# Side-chain edits to a nanobody against an S4 domain-containing protein

A surface that mixes hydrocarbon with charge poses a double problem: a binder must cover the nonpolar side chains while leaving nearby carboxylates and amines either paired or solvated. The site considered here, on the RNA-binding S4 domain-containing protein of Geosporobacter ferrireducens, is such a surface. All structures and binding effects described are computed predictions, and none is measured.

Target sequence: MEKVILEWQLIENPEHQKIERYCHNCGKKVAFEDSLKRRKNANGKNIYEYAIYKCENGHTWNHKLAVYKSTAEIEEAAPVQTWQGSKLEILKIGAYRELDVEEIEIVIKQVRGKWRIDKLLGQQVHDLSRSQIEKYIKKGAVLLDGEKVKPSTLLKEQQRISLLLNIFI

Starting nanobody: DVQLVESGGGVVQPGGSLRLSCVASGYTLDDFYLGWYRQAPGKEREKVAHIWRLSNPKYADSAKGRFTISRDESKNTVYLQMNSLRPEDTAAYYCRALDGSTFEFYWGQGTLVTVSS

A model of the two together, with the target as the first chain:
């Protein structure tokens, strides 16, 4: 039967990561959370990308994510790939089953930050709840490099997630 | 609004060739699944060929070796090259897409292919 292959780059962390850091406006170490907003600044030949983090009092910290070369100043000498953020397909298990797909394999091409398999799938699988996703991971409907894993497992580059659709409801 | 528009249908003699096109209009579609289907008079709609973005094309047995699905991403277009056409290939041909960004299915309105001597 049919197996569908996806490629994902995990370069923006959509979950709220708390980072303990000194906040100048609070005058102490506090937890900062990713606001999910991004900002790009140009400085000379470089483009800097930042994630905007906020403390509990709304003060901000710009966490640097990436540096890109300005393509307007580079003709061809170095093909610098500009990552636009994560390219992640929405998944609806029902739609794949309607098309007679038995397995989805997701190749993890790049990882930046911490990405739990249960949270990633909970985010991208739109026709199942987070608790259902955790249940299916525990049942072995979700494999990482062919192996059953814990829902909290962190994803790494070059890993392959297999969704065995005949086990999903 | 996303619309799929097929073209390239017509009347052709047995053994002839046609190339069908399917163009998405309205905006750039993130083509996740593209398929060609057909419905002959009095019959159920059936899949002829399909392609997932990162996979090789797949064909129905009736189409293998004669039909080729391809895409031109620069034109947001998918093609069905049909060679060695037979009278039993006479049908309305439809393209179908699954948009990876919305995960919604779309159908074209169809283009008629008639193979007769």
């Amino acid at each position: 039967m049919e197996k569908v292959i996806l490629e994902w780059q995990l370069i923006e962390n959509p979950e709220h990561q708390k980072i303990e850091r000194y906040c100048h406006n609070c005058g102490k170490k506090v937890a900062f959370e990713d606001s999910l907003k991004r900002r790009k600044n140009a400085n000379g030949k470089n483009i800097y990308e930042y994630a905007i983090y906020k403390c509990e009092n709304g003060h901000t910290w710009n966490h640097k994510l990436a540096v890109y070369k300005s393509t307007a100043e580079i003709e061809e000498a170095a093909p610098v790939q500009t990552w636009q953020g994560s390219k992640l397909e929405i998944l609806k298990i029902g739609a794949y089953r309607e098309l007679d797909v038995e397995e989805i394999e997701i190749v993890i091409k790049q990882v930046r930050g911490k990405w739990r398999i249960d949270k990633l799938l909970g985010q991208q699988v739109h026709d199942l709840s987070r608790s259902q996703i955790e249940k299916y991971i525990k049942k072995g409907a979700v494999l990482l490099d062919g192996e059953k894993v814990k829902p909290s497992t962190l994803l790494k580059e070059q890993q392959r997630i297999s969704l065995l659709l005949n086990i999903f409801i | 609004d996303v619309q799929l528009v097929e073209s390239g249908g017509g009347v052709v003699q047995p053994g002839g060739s046609l190339r069908l096109s399917c163009v998405a209009s309205g905006y750039t579609l993130d083509d996740f699944y593209l398929g060609w289907y057909r419905q002959a008079p009095g019959k159920e709609r059936e899949k002829v060929a399909h392609i997932w973005r990162l996979s090789n094309p797949k064909y129905a047995d009736s189409a293998k070796g004669r039909f080729t699905i391809s895409r031109d991403e620069s034109k947001n277009t998918v093609y069905l090259q049909m060679n060695s056409l037979r009278p039993e290939d006479t049908a309305a041909y439809y393209c179908r897409a699954l948009d990876g960004s919305t995960f919604e299915f779309y159908w074209g309105q169809g283009t008629l292919v008639t193979v007769s001597s």

Residues are numbered sequentially along each chain, without an antibody numbering scheme. In the starting model, the target's Val4, Leu6, Ala95, Tyr96, Leu99 and Val101 are covered by nanobody side chains from all three binding loops, CDR1 to CDR3. Nanobody Arg53 and Arg96 form salt bridges with target Glu89 and Glu98, respectively, while nanobody His50 and Trp52 hydrogen-bond to target Glu2. Each mutant is made from, and compared with, the best design so far, called the parent sequence. Edited residues always belong to the nanobody.

## Thr28 to Gly

In the Thr28 to Gly mutant, predicted recognition of the target improves over the starting design. Neither residue keeps steady contact with the target from this CDR1 position, so contacts do not explain the gain, although glycine may allow a more suitable loop conformation. Gly28 enters the parent sequence.

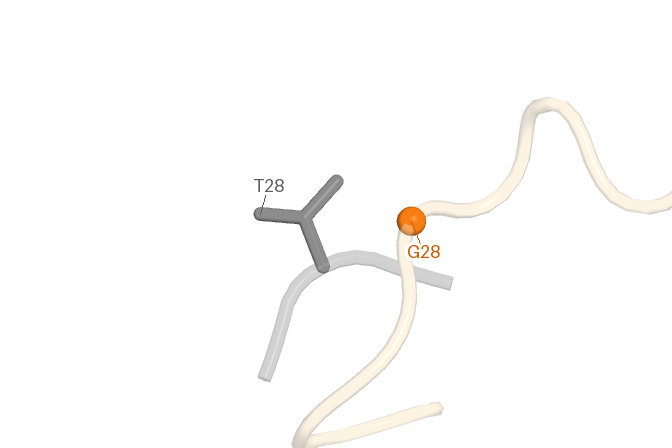
Thr28 to Gly, with the old side chain gray and the new residue orange; target residues, blue in these close-ups, are too distant to appear here. Each close-up shows one of several predicted models, with close polar atoms joined by dashes; the text follows the consensus of the predictions, so the two can differ.

## Tyr33 to Val and Phe103 to Trp

With Tyr33 changed to Val and Phe103 to Trp, the parent sequence is expected to remain the better binder. Tyr33 in CDR1 rests on target Leu99, and Phe103 in CDR3 lies against target Ile90, Lys92, Ala95 and Tyr96. The mutant has no reliably modelled binding mode, and this comparison cannot separate the loss of one ring from the enlargement of the other.

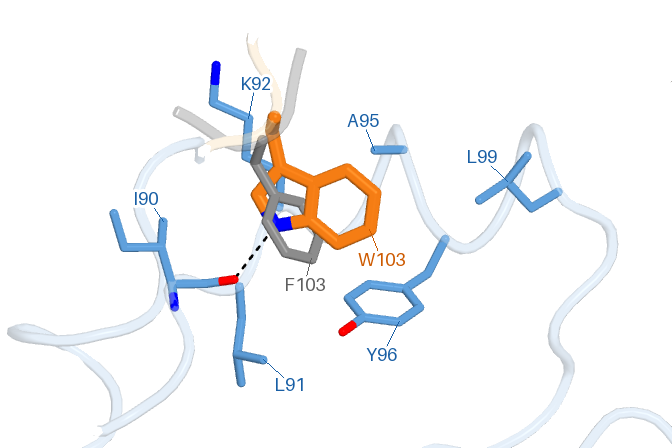
Phe103 to Trp, with target Ile90, Leu91, Lys92, Ala95, Tyr96 and Leu99.

## Tyr33 to Val and Thr102 to Leu

Combining Tyr33 to Val with Thr102 to Leu is predicted to be strongly detrimental. Thr102 in CDR3 only grazes target Lys92, and the mutant cannot be placed with confidence. Valine may be too short to reach target Leu99, but either edit could be responsible.

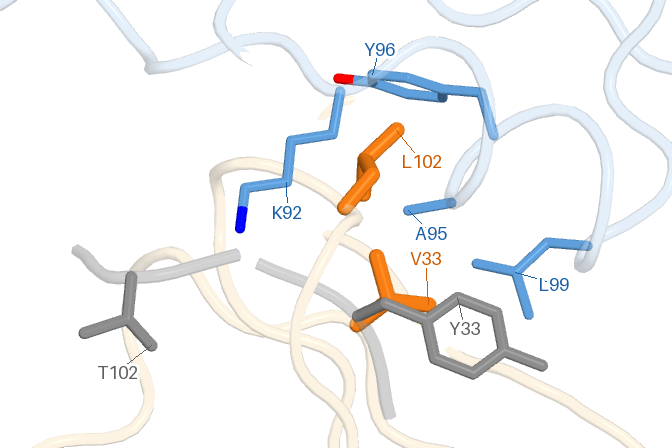
Thr102 to Leu and Tyr33 to Val, overlaid on the parent pose, with target Lys92, Ala95, Tyr96 and Leu99.

## Ser101 to Lys

In the Ser101 to Lys mutant, computed recognition is about equal to that of the parent sequence. Both side chains merely brush target Ile90, so the added positive charge probably remains in solvent. Ser101 is retained.

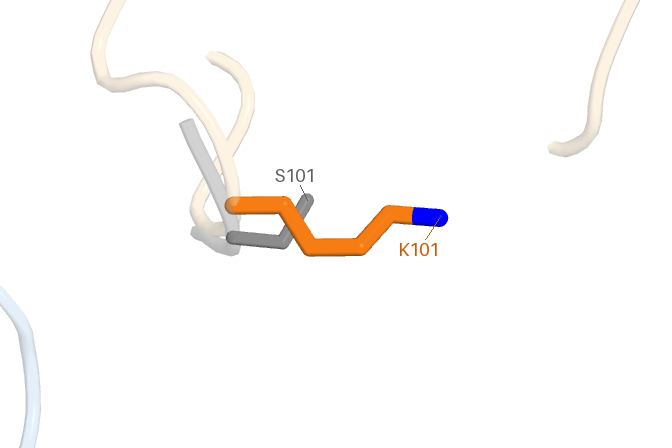
Ser101 to Lys, with no target residue near enough to draw.

## Phe103 to Trp

If Phe103 alone becomes Trp, the parent sequence is predicted to be much the better binder. The phenyl contacts with target Ile90, Lys92, Ala95 and Tyr96 give way to an uncertain pose, suggesting that there is no room for an indole. This edit is thus sufficient to weaken predicted binding, although it is unclear why the penalty is smaller when Val33 accompanies it.

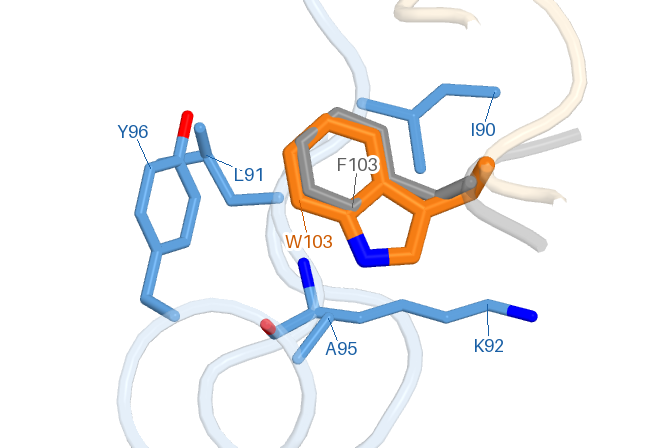
Phe103 to Trp, with target Ile90, Leu91, Lys92, Ala95 and Tyr96.

## Arg96 to Lys and Leu98 to Ile

The computed verdict on Arg96 to Lys together with Leu98 to Ile is highly unfavorable. In the parent CDR3, Arg96 pairs with target Glu98 and Leu98 lightly touches target Leu99, whereas the mutant yields no dependable complex. Lysine keeps the charge but lacks the forked guanidinium group, and isoleucine branches nearer the backbone; either difference might matter.

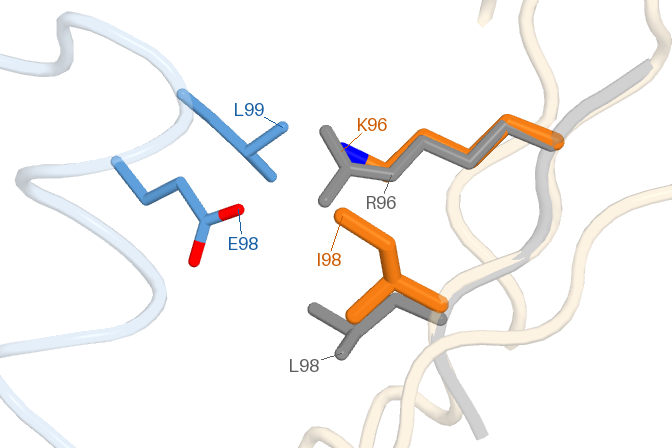
Arg96 to Lys and Leu98 to Ile, overlaid on the parent pose, with target Glu98 and Leu99.

## Tyr33 to Leu and Arg96 to Lys

With Tyr33 to Leu and Arg96 to Lys, predicted recognition is far poorer than in the parent sequence. The edits alter the partners of two adjacent target residues, Leu99 and Glu98, and no trustworthy pose results. Both mutants containing Lys96 fare badly, which casts suspicion on lysine without isolating its effect.

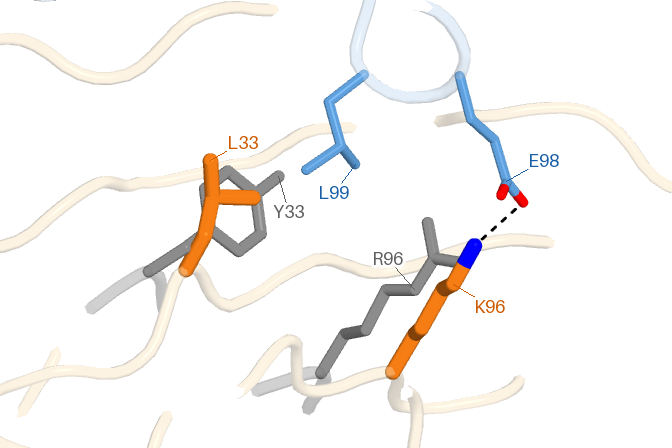
Arg96 to Lys and Tyr33 to Leu, with target Glu98 and Leu99.

## Tyr33 to Phe

Changing Tyr33 to Phe is expected to give a binder that roughly matches the parent sequence. The ring still covers target Leu99, so the hydroxyl appears dispensable. Elsewhere, nanobody Trp52 stops packing against target Glu2 and Arg53 loses its salt bridge to target Glu89, at no evident net cost. Tyr33 stays.

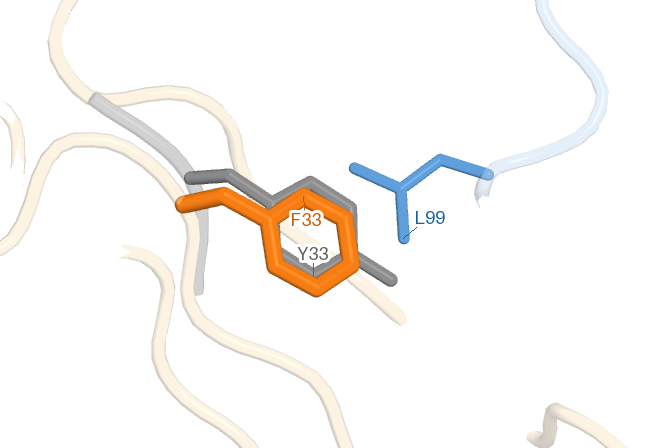
Tyr33 to Phe, with target Leu99.

## Trp52 to Val

Trp52 to Val is predicted to be severely detrimental. The CDR2 indole hydrogen-bonds to target Glu2 and lies against it and against target Val4, Tyr96, Leu99 and Val101. Valine has neither that breadth nor a side-chain hydrogen-bond donor, which plausibly explains why the pose becomes uncertain.

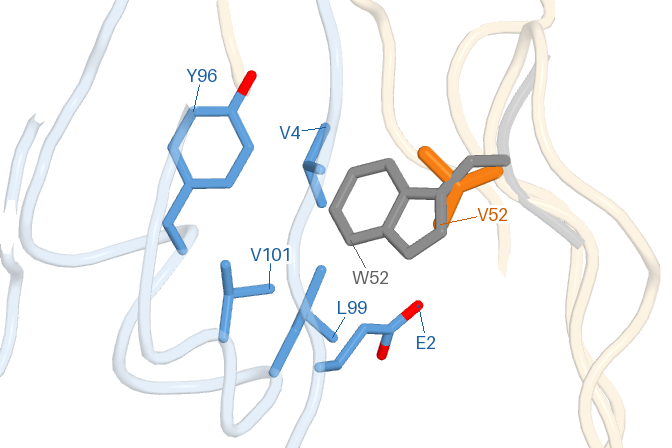
Trp52 to Val, overlaid on the parent pose, with target Glu2, Val4, Tyr96, Leu99 and Val101.

## Tyr33 to Gln

In the Tyr33 to Gln mutant, modelled recognition falls below that of the parent sequence. The contact with target Leu99 can no longer be assigned, because the complex is poorly defined. Since phenylalanine is tolerated, a flat nonpolar face seems to suit this leucine better than a flexible amide.

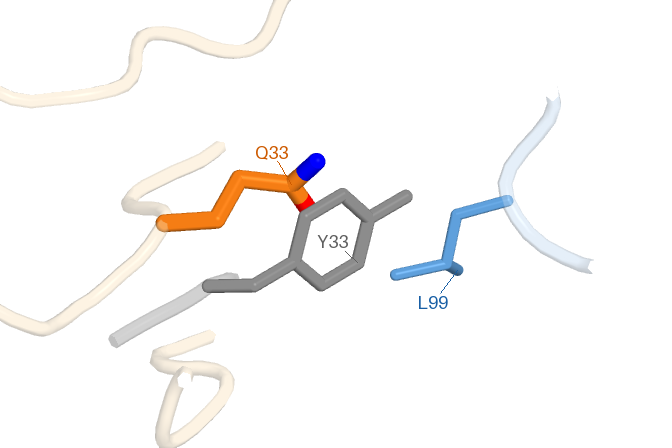
Tyr33 to Gln, with target Leu99.

## Trp52 to Met

If Trp52 becomes Met, the parent sequence remains the better predicted binder. Methionine still reaches target Glu2, Leu99 and Val101, but gives up Val4, Tyr96 and the hydrogen bond. Nanobody Phe32 also loses contact with target Leu6 and Glu89. A long nonpolar chain apparently replaces only part of the indole.

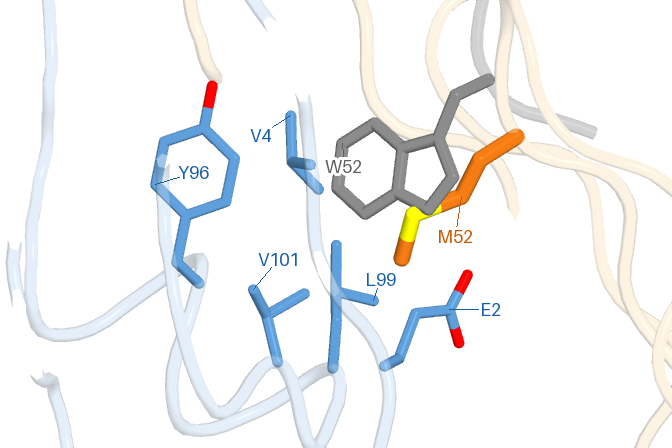
Trp52 to Met, with target Glu2, Val4, Tyr96, Leu99 and Val101.

## Trp52 to His

The predicted effect of Trp52 to His is a large loss. Histidine could in principle donate a hydrogen bond to target Glu2, yet no convincing pose emerges. Its small polar ring probably covers the hydrophobic patch poorly, and the milder penalty for methionine suggests that nonpolar reach matters more than aromaticity alone.

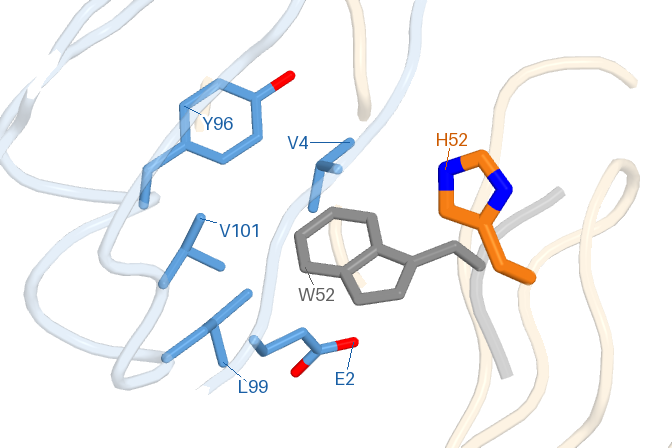
Trp52 to His, overlaid on the parent pose, with target Glu2, Val4, Tyr96, Leu99 and Val101.

## Phe103 to Gly

In the Phe103 to Gly mutant, predicted recognition is greatly improved over the parent sequence. Glycine only skims target Ile90, Lys92 and Ala95, but the nanobody shifts: its Leu54 gains packing on target Ile5 and Glu7, and its Leu98 on target Tyr96. Taken with the tryptophan result, this suggests that a ring here, despite its many contacts, obstructs a better overall fit. Gly103 is carried forward.

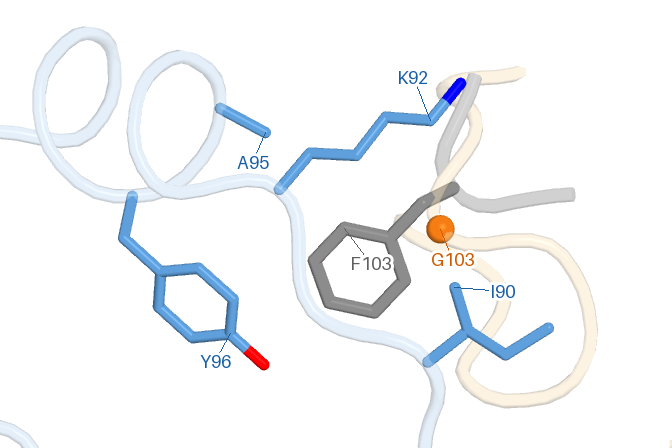
Phe103 to Gly, with target Ile90, Lys92, Ala95 and Tyr96.

## Leu29 to Ile and Phe105 to Leu

With Leu29 to Ile and Phe105 to Leu, the mutant is expected to outperform the parent sequence. Position 29 in CDR1 has no lasting target contact before or after, while Leu105 in CDR3 keeps the ring's contacts with target Ala95, Glu98 and Leu99. Nanobody Arg96 and Leu98 now pack against target Leu99, although Leu54 leaves target Ile5 and Lys58 leaves target Glu2. The smaller residue may let CDR3 settle closer, but the credit cannot be divided. Both edits are kept.

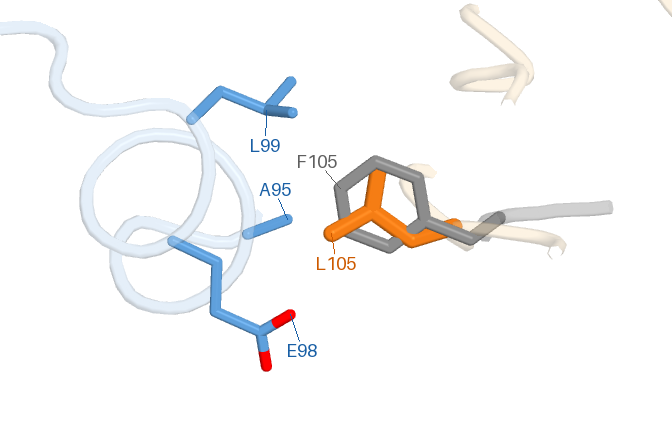
Phe105 to Leu, with target Ala95, Glu98 and Leu99.

## Leu98 to Thr

Leu98 to Thr is computed to be strongly detrimental. The leucine now sits against target Tyr96 and Leu99, and with threonine the binding mode is unresolved. A shorter, hydroxyl-bearing side chain presumably cannot fill this nonpolar space.

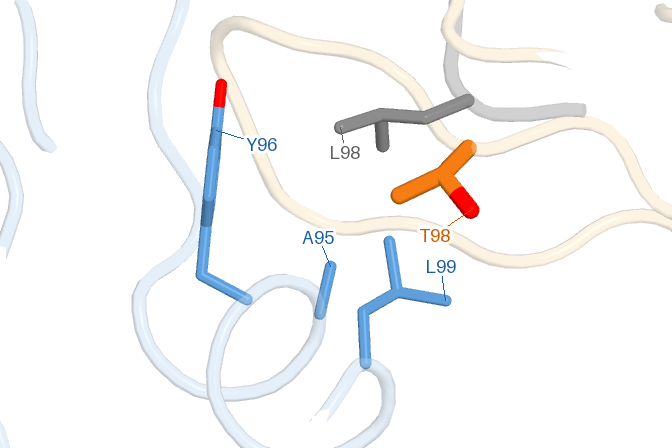
Leu98 to Thr, overlaid on the parent pose, with target Ala95, Tyr96 and Leu99.

## Phe32 to Val

In the Phe32 to Val mutant, predicted recognition exceeds that of the parent sequence. The CDR1 ring presses on target Val4 and Leu6, whereas valine makes only glancing contact with target Leu6, Glu89 and Tyr96. Nanobody Leu54 regains target Ile5, so removing bulk may again help neighboring residues to seat. Val32 joins the parent sequence.

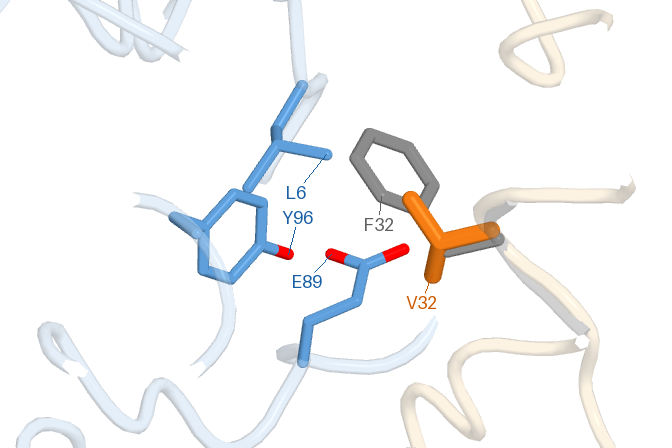
Phe32 to Val, with target Leu6, Glu89 and Tyr96.

## Ser101 to Asp

If Ser101 becomes Asp, the mutant is predicted to bind about as well as the parent sequence. Contact with target Ile90 remains marginal. Tolerance of either charge points to an exposed position, and serine is retained.

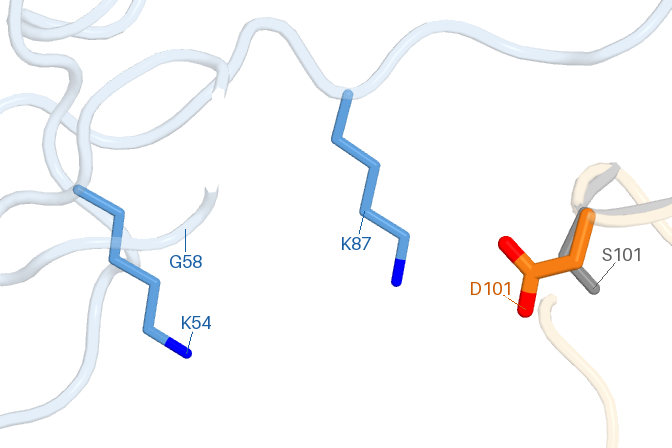
Ser101 to Asp, with target Lys54, Gly58 and Lys87.

## Val32 to Leu

The computed verdict on Val32 to Leu is neutral. Leucine packs more fully against target Leu6 and Tyr96 than valine does, without a clear benefit. Either aliphatic residue seems to fit, and Val32 remains.

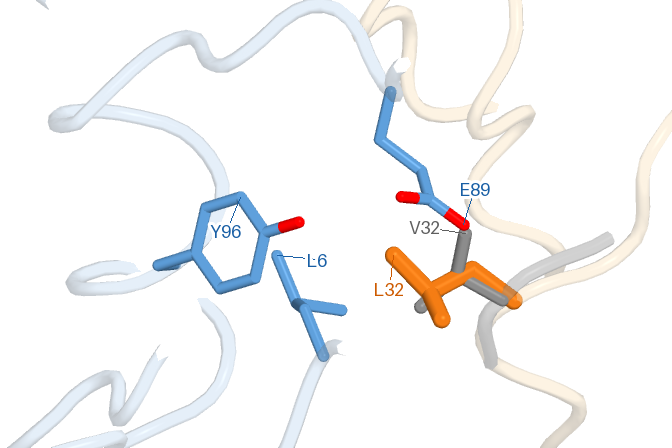
Val32 to Leu, with target Leu6, Glu89 and Tyr96.

## What the target asks of a binder

The best design carries Gly28, Ile29, Val32, Gly103 and Leu105. It has a confidently modelled interface and is predicted to bind far better than the starting nanobody.

Final nanobody: DVQLVESGGGVVQPGGSLRLSCVASGYGIDDVYLGWYRQAPGKEREKVAHIWRLSNPKYADSAKGRFTISRDESKNTVYLQMNSLRPEDTAAYYCRALDGSTGELYWGQGTLVTVSS

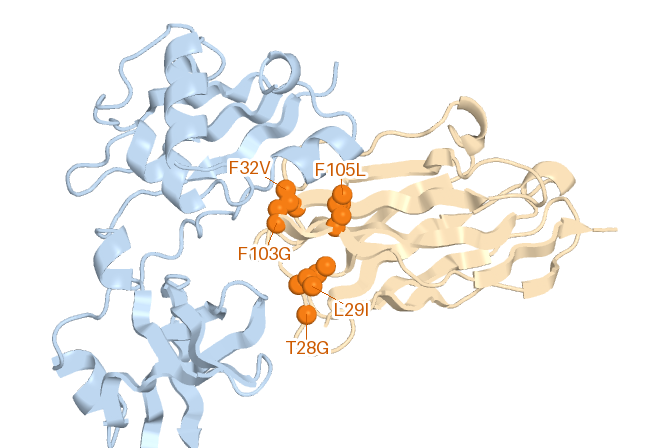
The final complex, with the target pale blue, the nanobody pale orange and side chains that differ from the start as orange spheres.

The predictions favor close nonpolar cover of target Tyr96, Leu99 and their neighbors. On the nanobody, this means tryptophan at 52, which also hydrogen-bonds to target Glu2, tyrosine or phenylalanine at 33, and leucine at 98. Leu105 and Leu54 extend the packing toward target Ala95 and Ile5 to Glu7, respectively. Arginine is the safer choice at 96, opposite target Glu98, although lysine appears only alongside other edits. The final model also pairs nanobody Arg53 with target Glu89, Glu104 with target Lys92, and the Gly100 backbone with that of target Ile90, but these positions are untested.

Around this core, the predictions favor less bulk: glycine at 103 and valine or leucine at 32. They also prefer glycine at 28, away from the target, and are indifferent to charge at 101. They argue against large rings at 103, smaller replacements for Trp52, and polar substitutes for the nonpolar surfaces at 33 and 98.